Mutational analysis of an antibody Fv against RsfS

The target is the bacterial ribosomal silencing factor RsfS, which keeps the two ribosomal subunits from joining. The site is a mostly helical surface where charged side chains surround several exposed leucines.

Target sequence: MEARKKALLAARLAEERKAEDVVVLDMRKVANFCDYFVICSAASQRRAAAIAELIEETFDQHGLVLKSVEGKREGVWILLDYSDIVIHIFFKDVRDYYSLDRLWADAKKVNVRGSRKTTPVTP

Starting Fv: VH: EVQLVQSGAEVKKPGASVKVSCKASGYTYDLHIVHWVRQAPGQGLEWIGGILPVFDEAKYRQKFQGRVTMTADTSTSTVYMELSSLRSEDTAVYYCARKIQISRGGSISLAIAVWGQGTLVTVSS VL: DVQVTQSPSSLSASVGDRVTITCRSSQSLLSRSGRQRLSWYLHKPGKAPQLLIYEASNRASGVPDRFSGSGSGTDFTLTISSLQPEDFATYYCMQTLQTPLTFGQGTKVEIK

This is the structural model for those sequences.
């Protein structure tokens, strides 16, 4: 599965599990260690862990290899490293403290829902 | 609650094609693989393939490669399986199935637990 | 491809009997996340397959506690502690470690 599709799938899975402030960053022109970041917030440390587990379970069943995971037990800042994409899941109270959006402000934001020519259904 | 509703029974001649639909209820249907499984009379269960609807991407068991096509229509929450060049041994009940999330003591599992009602396809002259 | 083989292919039993069905995989079904990628299904004619056990040992919602699963790696067992009239069916193990997904050949449990 291509890196962009992996990042979009992870972002959509996070939304399914009620993540907040979900952002996908195109890192290809600003860094050489991965192609995309997925960044999201969770309303609780327990929900942060649940989001991480849903992504891990889904990606494992697609045969995607988890290179490393950090912070999952605490649920404050969870990092899932899939090599060409990196997924950050924050407990919402600490999202702004770590300032990943500001650190990587030059990275292009990817539209999570509008990248294909489909008509979204908005409730 | 996720439900899968399949199209009705079909009778086909050898060499024809059949297209079976599987309509999902729920707004998250497109992020999880829909699997297709069949059972011929007197035989066991056989996986045919699966489709990830969000990207309209499918994987097929090798024996069906070249005869099966799976597609998704996100506007109707429906996936399709089309099997071409039908033979008498393709007579079977065809099922669609998908994973659900199971929460278990702070852990999440995915398991294939939601099945369509089945579609009988009969291939006879 | 991962192959899974069930034993026995069929058995005859009476209500109240303890029934044991085995499933052996051609390779370990342990995922990188430490989960056993094996499920058990009950299948009756005219019905969709019913999930009994996922991840080798977890009962699905609504499944009676007389059903239990055990095993790891390549060797797995489904046990019905006291067979009931509704349990006469065909049972399948299925591996979900990798595509193609594969089923055992089935074990038909018949009334004696």
């Amino acid at each position: 599965m291509e890196a962009r599709k992996k990042a979009l799938l992870a972002a959509r899975l996070a939304e399914e599990r009620k993540a907040e402030d979900v952002v996908v960053l195109d890192m290809r022109k600003v860094a050489n260690f991965c192609d995309y970041f997925v960044i999201c917030s969770a309303a609780s440390q327990r929900r942060a862990a649940a989001i991480a587990e849903l992504i891990e379970e889904t990606f494992d069943q697609h045969g995607l290899v988890l290179k490393s995971v950090e912070g999952k037990r605490e649920g404050v800042w969870i990092l899932l490293d899939y090599s060409d994409i990196v997924i950050h899941i924050f407990f919402k109270d600490v999202r702004d403290y770590y300032s990943l959006d500001r650190l990587w402000a030059d990275a292009k934001k990817v539209n999570v829902r509008g990248s294909r020519k489909t008509t979204p259904v908005t409730p | 609650e996720v439900q899968l509703v399949q199209s009705g029974a079909e009778v086909k001649k050898p060499g024809a094609s059949v297209k079976v639909s599987c309509k999902a209820s729920g707004y998250t249907y497109d992020l999880h693989i829909v699997h297709w499984v069949r059972q011929a009379p007197g035989q066991g269960l056989e996986w045919i393939g699966g489709i990830l609807p969000v990207f309209d991407e499918a994987k097929y068991r090798q024996k069906f490669q070249g005869r099966v096509t799976m597609t998704a229509d996100t506007s109707t929450s429906t996936v399709y399986m089309e099997l071409s060049s039908l033979r008498s041994e393709d007579t079977a009940v065809y099922y669609c199935a998908r994973k659900i999330q199971i929460s278990r003591g702070g852990s999440i599992s995915l398991a294939i637990a939601v099945w369509g009602q089945g579609t009988l396809v009969t291939v006879s002259s | 491809d991962v192959q899974v083989t069930q034993s026995p292919s069929s058995l005859s039993a009476s209500v109240g009997d303890r029934v044991t069905i085995t499933c052996r995989s051609s390779q370990s079904l342990l995922s990188r996340s430490g989960r056993q990628r094996l499920s058990w299904y009950l299948h009756k004619p005219g019905k969709a397959p019913q999930l009994l056990i996922y991840e080798a040992s977890n009962r699905a919602s609504g499944v009676p506690d007389r059903f239990s699963g055990s095993g790891s790696g390549t060797d797995f067992t489904l046990t019905i502690s006291s067979l009931q009239p509704e349990d006469f069916a065909t049972y399948y193990c299925m591996q979900t470690l990798q595509t193609p997904l594969t089923f055992g050949q089935g074990t038909k449990v018949e009334i004696k």

All structures and binding effects described here are computed predictions, not laboratory measurements. Antibody residues are marked HC (heavy chain) or LC (light chain), and unmarked residues belong to RsfS. Numbering runs sequentially along each chain.

In the starting model, CDR-H1 and CDR-H2 lie along the target helix bearing Lys5, Leu9, Arg12 and Glu16. CDR-L1 faces the acidic Glu53, Glu57 and Asp60 of a second helix, and CDR-H3 reaches both. Each step mutates the parent sequence, meaning the best design up to that point.

Step 1. With LC S33I, predicted affinity increases. The serine in CDR-L1 only grazes Asp60, whereas isoleucine rests against it, and nearby LC Ser31 gains a hydrogen bond to the same aspartate. The larger side chain probably seats the loop better on the helix. The mutation joins the parent sequence.

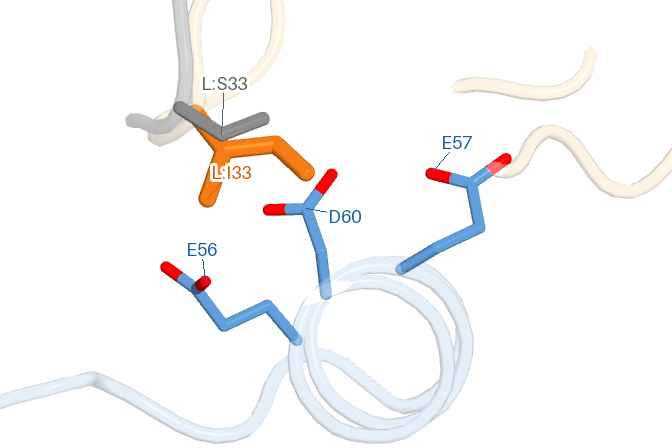
LC S33I beside Glu56, Glu57 and Asp60, with the old side chain gray, the new one orange and target residues blue. Dashes in these pictures mark polar contacts in a single prediction; the discussion ignores those that don't recur across predictions.

Step 2. Together, HC L52R and HC Q101N are predicted to weaken binding greatly. In CDR-H2, arginine replaces light contact with Met1 and His62 by packing against Leu9 and a hydrogen bond to His62. In CDR-H3, the shorter asparagine keeps the hydrogen bond to Glu16 but loses the contact with Leu54. Either a charge beside leucine or the reduced reach could be responsible, and neither mutation is kept.

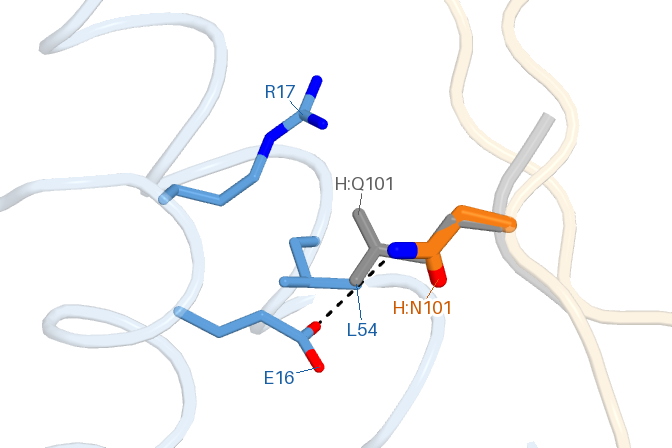
HC Q101N near Glu16, Arg17 and Leu54.

Step 3. A variant carrying HC L31Y and HC S107D is less likely to bind, by the model. HC Leu31 in CDR-H1 lies across Leu9, Arg12, Leu13 and Glu16; tyrosine adds a hydrogen bond to Glu16 but gives up Leu9, as does HC Phe55. In CDR-H3, aspartate brings a negative charge close to Glu53, which serine only brushed. Poorer hydrophobic packing and repulsion are both plausible causes. The parent sequence stands.

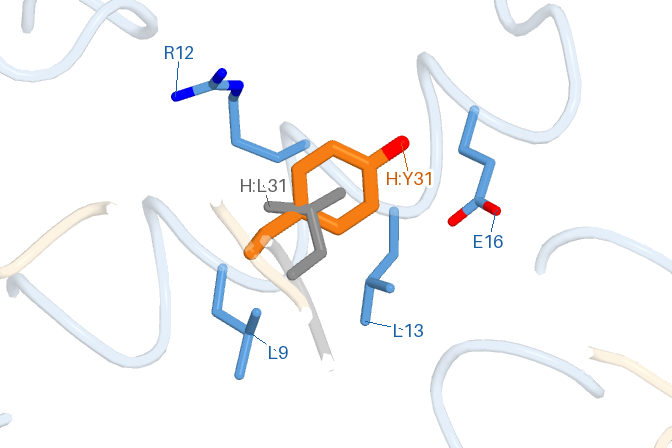
HC L31Y against Leu9, Arg12, Leu13 and Glu16.

Step 4. LC S31H sharply decreases predicted affinity and is dropped. Histidine preserves the serine's hydrogen bond to Asp60 and also presses against that residue, but HC Leu110 loses its backbone hydrogen bonds with target Glu57 and Gln61. This suggests that a bulky ring here in CDR-L1 disturbs the fit of neighboring CDR-H3.

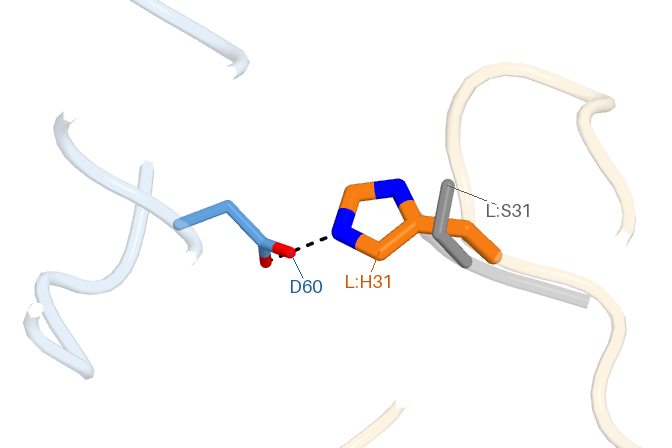
LC S31H at Asp60, with the parent antibody overlaid on the new pose.

Step 5. When LC I33N is combined with LC R35N, predicted affinity decreases. LC Asn33 trades packing against Asp60 for hydrogen bonds to target Glu57 and the Glu56 backbone. LC Asn35 hydrogen-bonds to target Glu57, where arginine formed salt bridges with both it and Glu53. Neutral amides seem a poor exchange for packing and positive charge on this acidic face, so the parent sequence is unchanged.

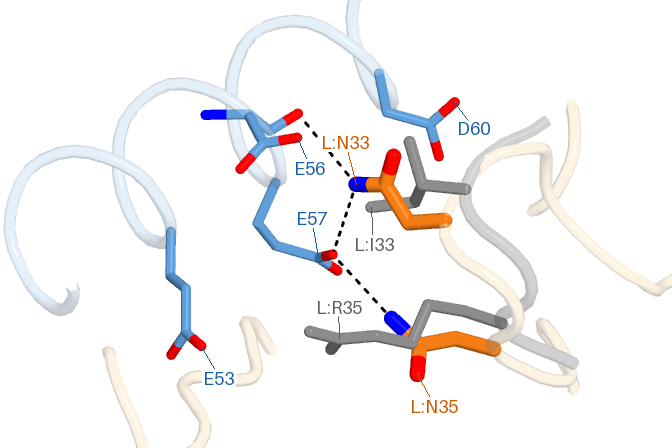
LC I33N and LC R35N facing Glu53, Glu56, Glu57 and Asp60.

Step 6. LC E55D leaves predicted affinity about the same. Either acid at this CDR-L2 position sits close to target Glu57, so shortening the side chain presumably does little to relieve any repulsion. LC Glu55 stays.

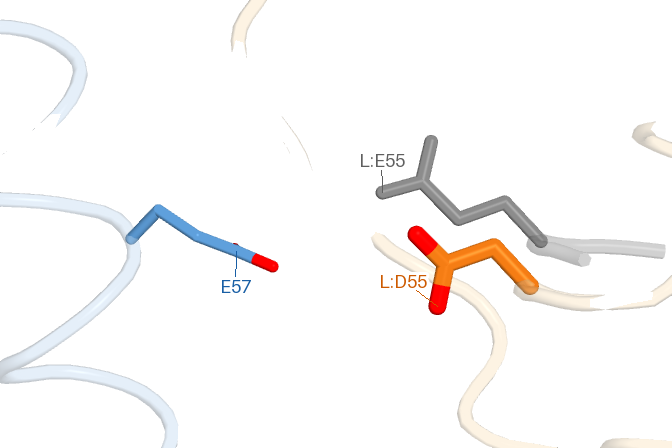
LC E55D next to target Glu57.

Step 7. Pairing HC L110P with LC R35K has little net effect on modelled binding. Leucine in CDR-H3 covers target Glu57, Thr58 and Gln61; in a shifted pose, proline covers Glu53, Leu54 and Glu57 without the former backbone hydrogen bonds. Lysine retains only the Glu53 salt bridge. New contacts from HC Tyr29 and HC His32 to Glu16 may offset these losses. Neither mutation is carried forward.

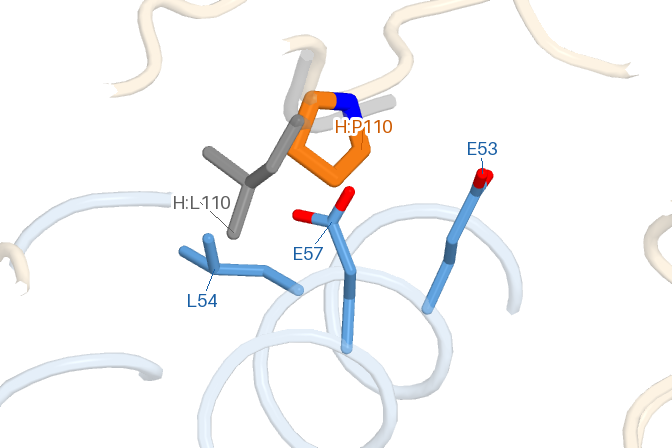
HC L110P near Glu53, Leu54 and Glu57, with the parent antibody overlaid on the new pose.

Step 8. HC F55L with HC I108A is predicted to weaken binding. Phenylalanine in CDR-H2 lies against Lys5 and Leu9, while leucine meets Lys5 and Met1 instead. Alanine in CDR-H3 still contacts Glu53 and Leu54 but no longer reaches Arg17. Both mutations remove hydrophobic bulk, a likely cost that cannot be assigned to either alone. Both are set aside.

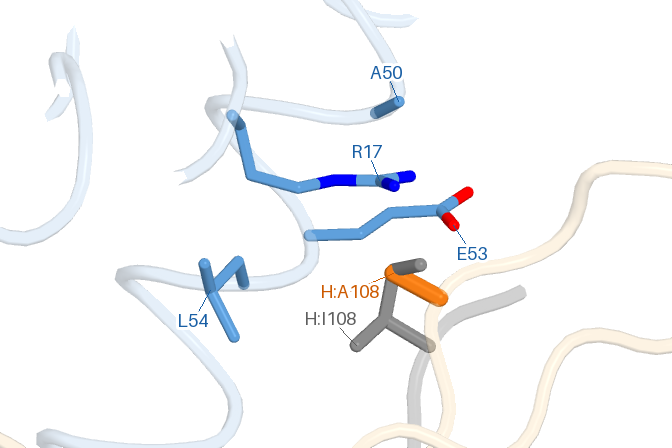
HC I108A among Arg17, Ala50, Glu53 and Leu54.

Step 9. After HC D30Y, the antibody is about as likely to bind as before, by the model. This CDR-H1 position exchanges its salt bridge with Arg12 for contact with Pro120 in the target's tail. The salt bridge may be dispensable, or the new contact may compensate. The parent sequence keeps aspartate.

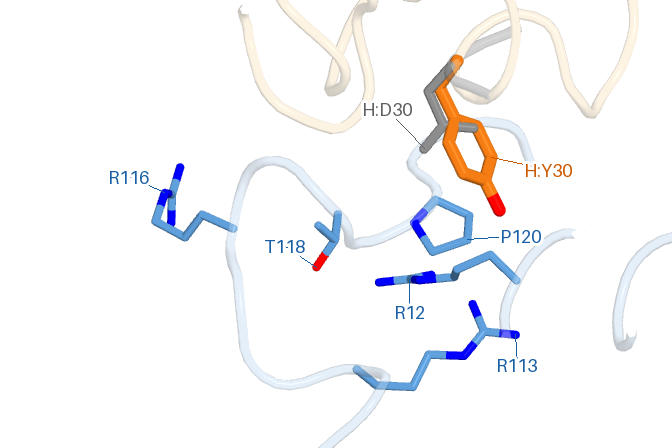
HC D30Y with Arg12, Arg116, Thr118 and Pro120.

Step 10. HC F55W decreases predicted affinity. Tryptophan extends beyond Lys5 and Leu9 to Met1, Lys6, His62 and Leu64, but the pose shifts. HC Glu57 stops packing against Lys5, and HC Gln101 loses its hydrogen bond to Glu16. The larger ring apparently gains local contact at the expense of the overall fit, and phenylalanine remains.

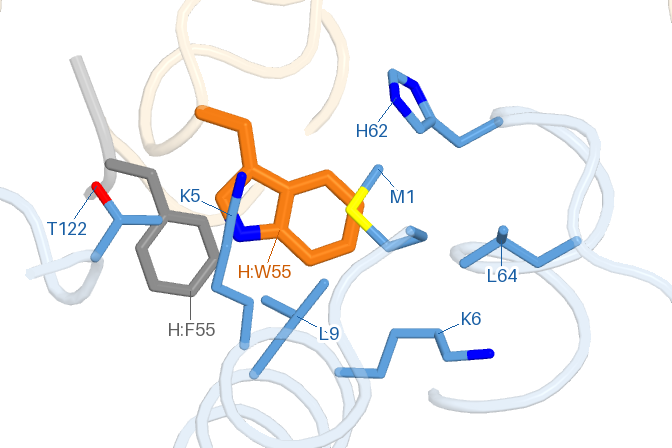
HC F55W amid Met1, Lys5, Lys6, Leu9, His62 and Leu64.

Step 11. The model makes LC R37Y less likely to bind than the parent sequence. Tyrosine at this CDR-L1 position lies against target Glu57, Asp60 and Gln61, but offers the two acids hydrogen bonds in place of salt bridges. Positive charge appears to matter more here than added packing. Arginine is retained.

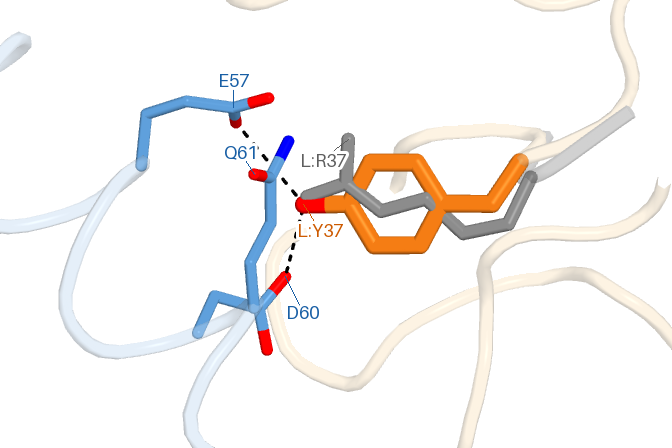
LC R37Y opposite Glu57, Asp60 and Gln61.

Step 12. HC S103E and HC S107R, both in CDR-H3, are jointly predicted to strengthen binding. Glutamate forms a salt bridge with Arg17, which serine scarcely reached, and HC Gln101 gains a hydrogen bond to that arginine. HC Arg107, like the serine before it, only skims Glu53, although its charge may suit the acidic surroundings. The salt bridge is the most visible change, but the contributions are not separated. Both mutations enter the parent sequence.

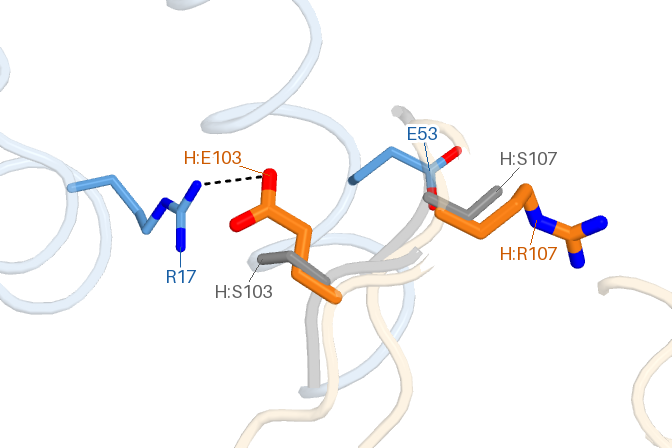
HC S103E and HC S107R near Arg17 and Glu53.

Step 13. With HC E57R, predicted affinity decreases steeply. The CDR-H2 glutamate lies along Lys5 and forms a salt bridge with it, whereas arginine contacts Met1 instead. Reversing the charge removes an attraction and probably adds repulsion near the lysine. The mutation is discarded.

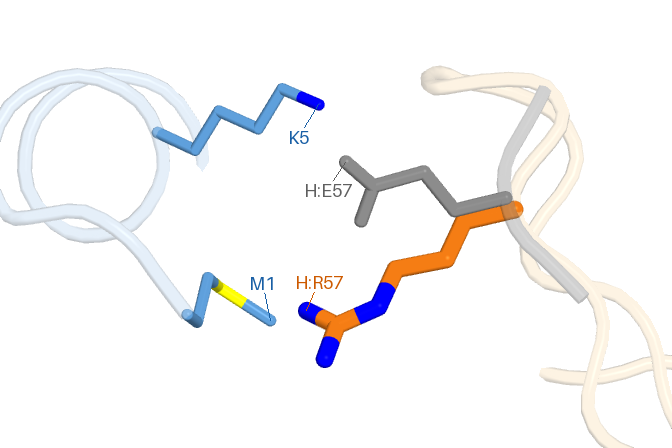
HC E57R beside Met1 and Lys5.

Step 14. HC D30W makes no appreciable difference to predicted affinity and is not adopted. Tryptophan loses the Arg12 salt bridge and makes only glancing contact with Arg116. Taken with step 9, this suggests that the salt bridge contributes little.

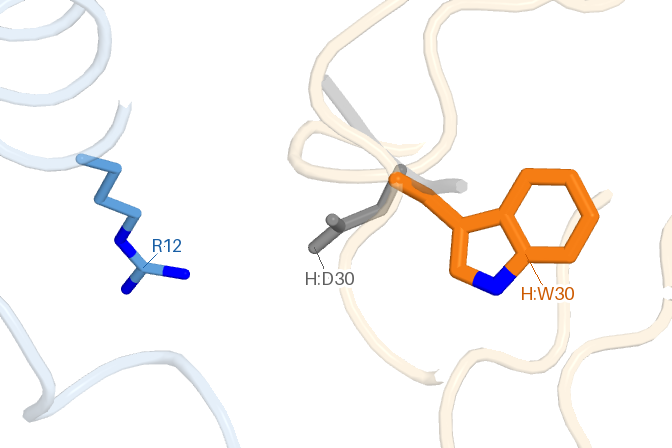
HC D30W near Arg12.

Step 15. Introducing HC I33T and LC L101Y increases predicted affinity, and both are kept. Threonine in CDR-H1 has less contact with His62 than isoleucine did. Tyrosine in CDR-L3 just reaches Gln61, where leucine had no stable target contact. Elsewhere, HC Ile108 gains packing against Arg17. These modest changes do not clearly explain the improvement.

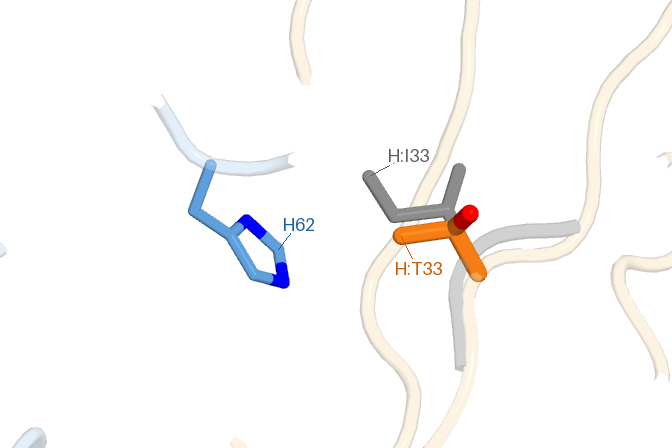
HC I33T beside His62.

The best design overall carries HC I33T, HC S103E, HC S107R, LC S33I and LC L101Y. It is predicted to bind far better than the starting Fv, and its interface is modelled with confidence.

Final Fv: VH: EVQLVQSGAEVKKPGASVKVSCKASGYTYDLHTVHWVRQAPGQGLEWIGGILPVFDEAKYRQKFQGRVTMTADTSTSTVYMELSSLRSEDTAVYYCARKIQIERGGRISLAIAVWGQGTLVTVSS VL: DVQVTQSPSSLSASVGDRVTITCRSSQSLLSRIGRQRLSWYLHKPGKAPQLLIYEASNRASGVPDRFSGSGSGTDFTLTISSLQPEDFATYYCMQTLQTPYTFGQGTKVEIK

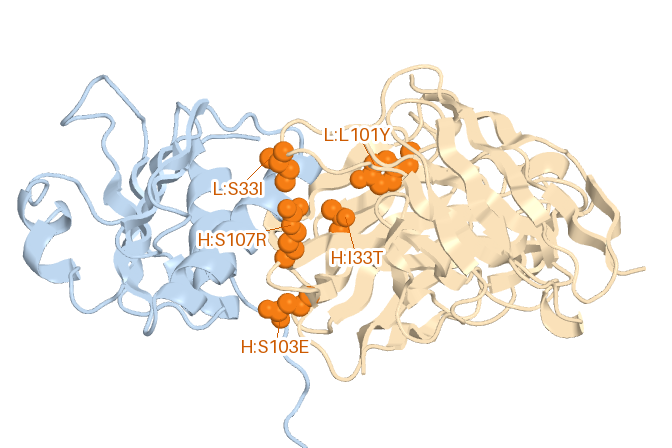
The final complex, with RsfS pale blue, the antibody pale orange and side chains that differ from the start as orange spheres.

Against RsfS, the predictions favor matching charge on both helices. Acidic HC Glu57 and HC Glu103 meet Lys5 and Arg17, while basic LC Arg35 and LC Arg37 face target Glu53, Glu57 and Asp60. Hydrophobic packing comes from HC Leu31 and HC Phe55 around Leu9, and from HC Ile108, HC Leu110 and LC Ile33 along the acidic helix. HC Gln101 and the small LC Ser31 supply hydrogen bonds. Several of these preferences rest on paired mutations; the clearest single-position evidence supports HC Glu57, HC Phe55, LC Ser31, LC Ile33 and LC Arg37, while HC position 30 tolerates aromatic replacements. The predictions disfavor a positive charge facing Lys5, loss of positive charge opposite the acidic helix, and extra bulk at LC position 31 or HC position 55, even when that bulk adds contacts.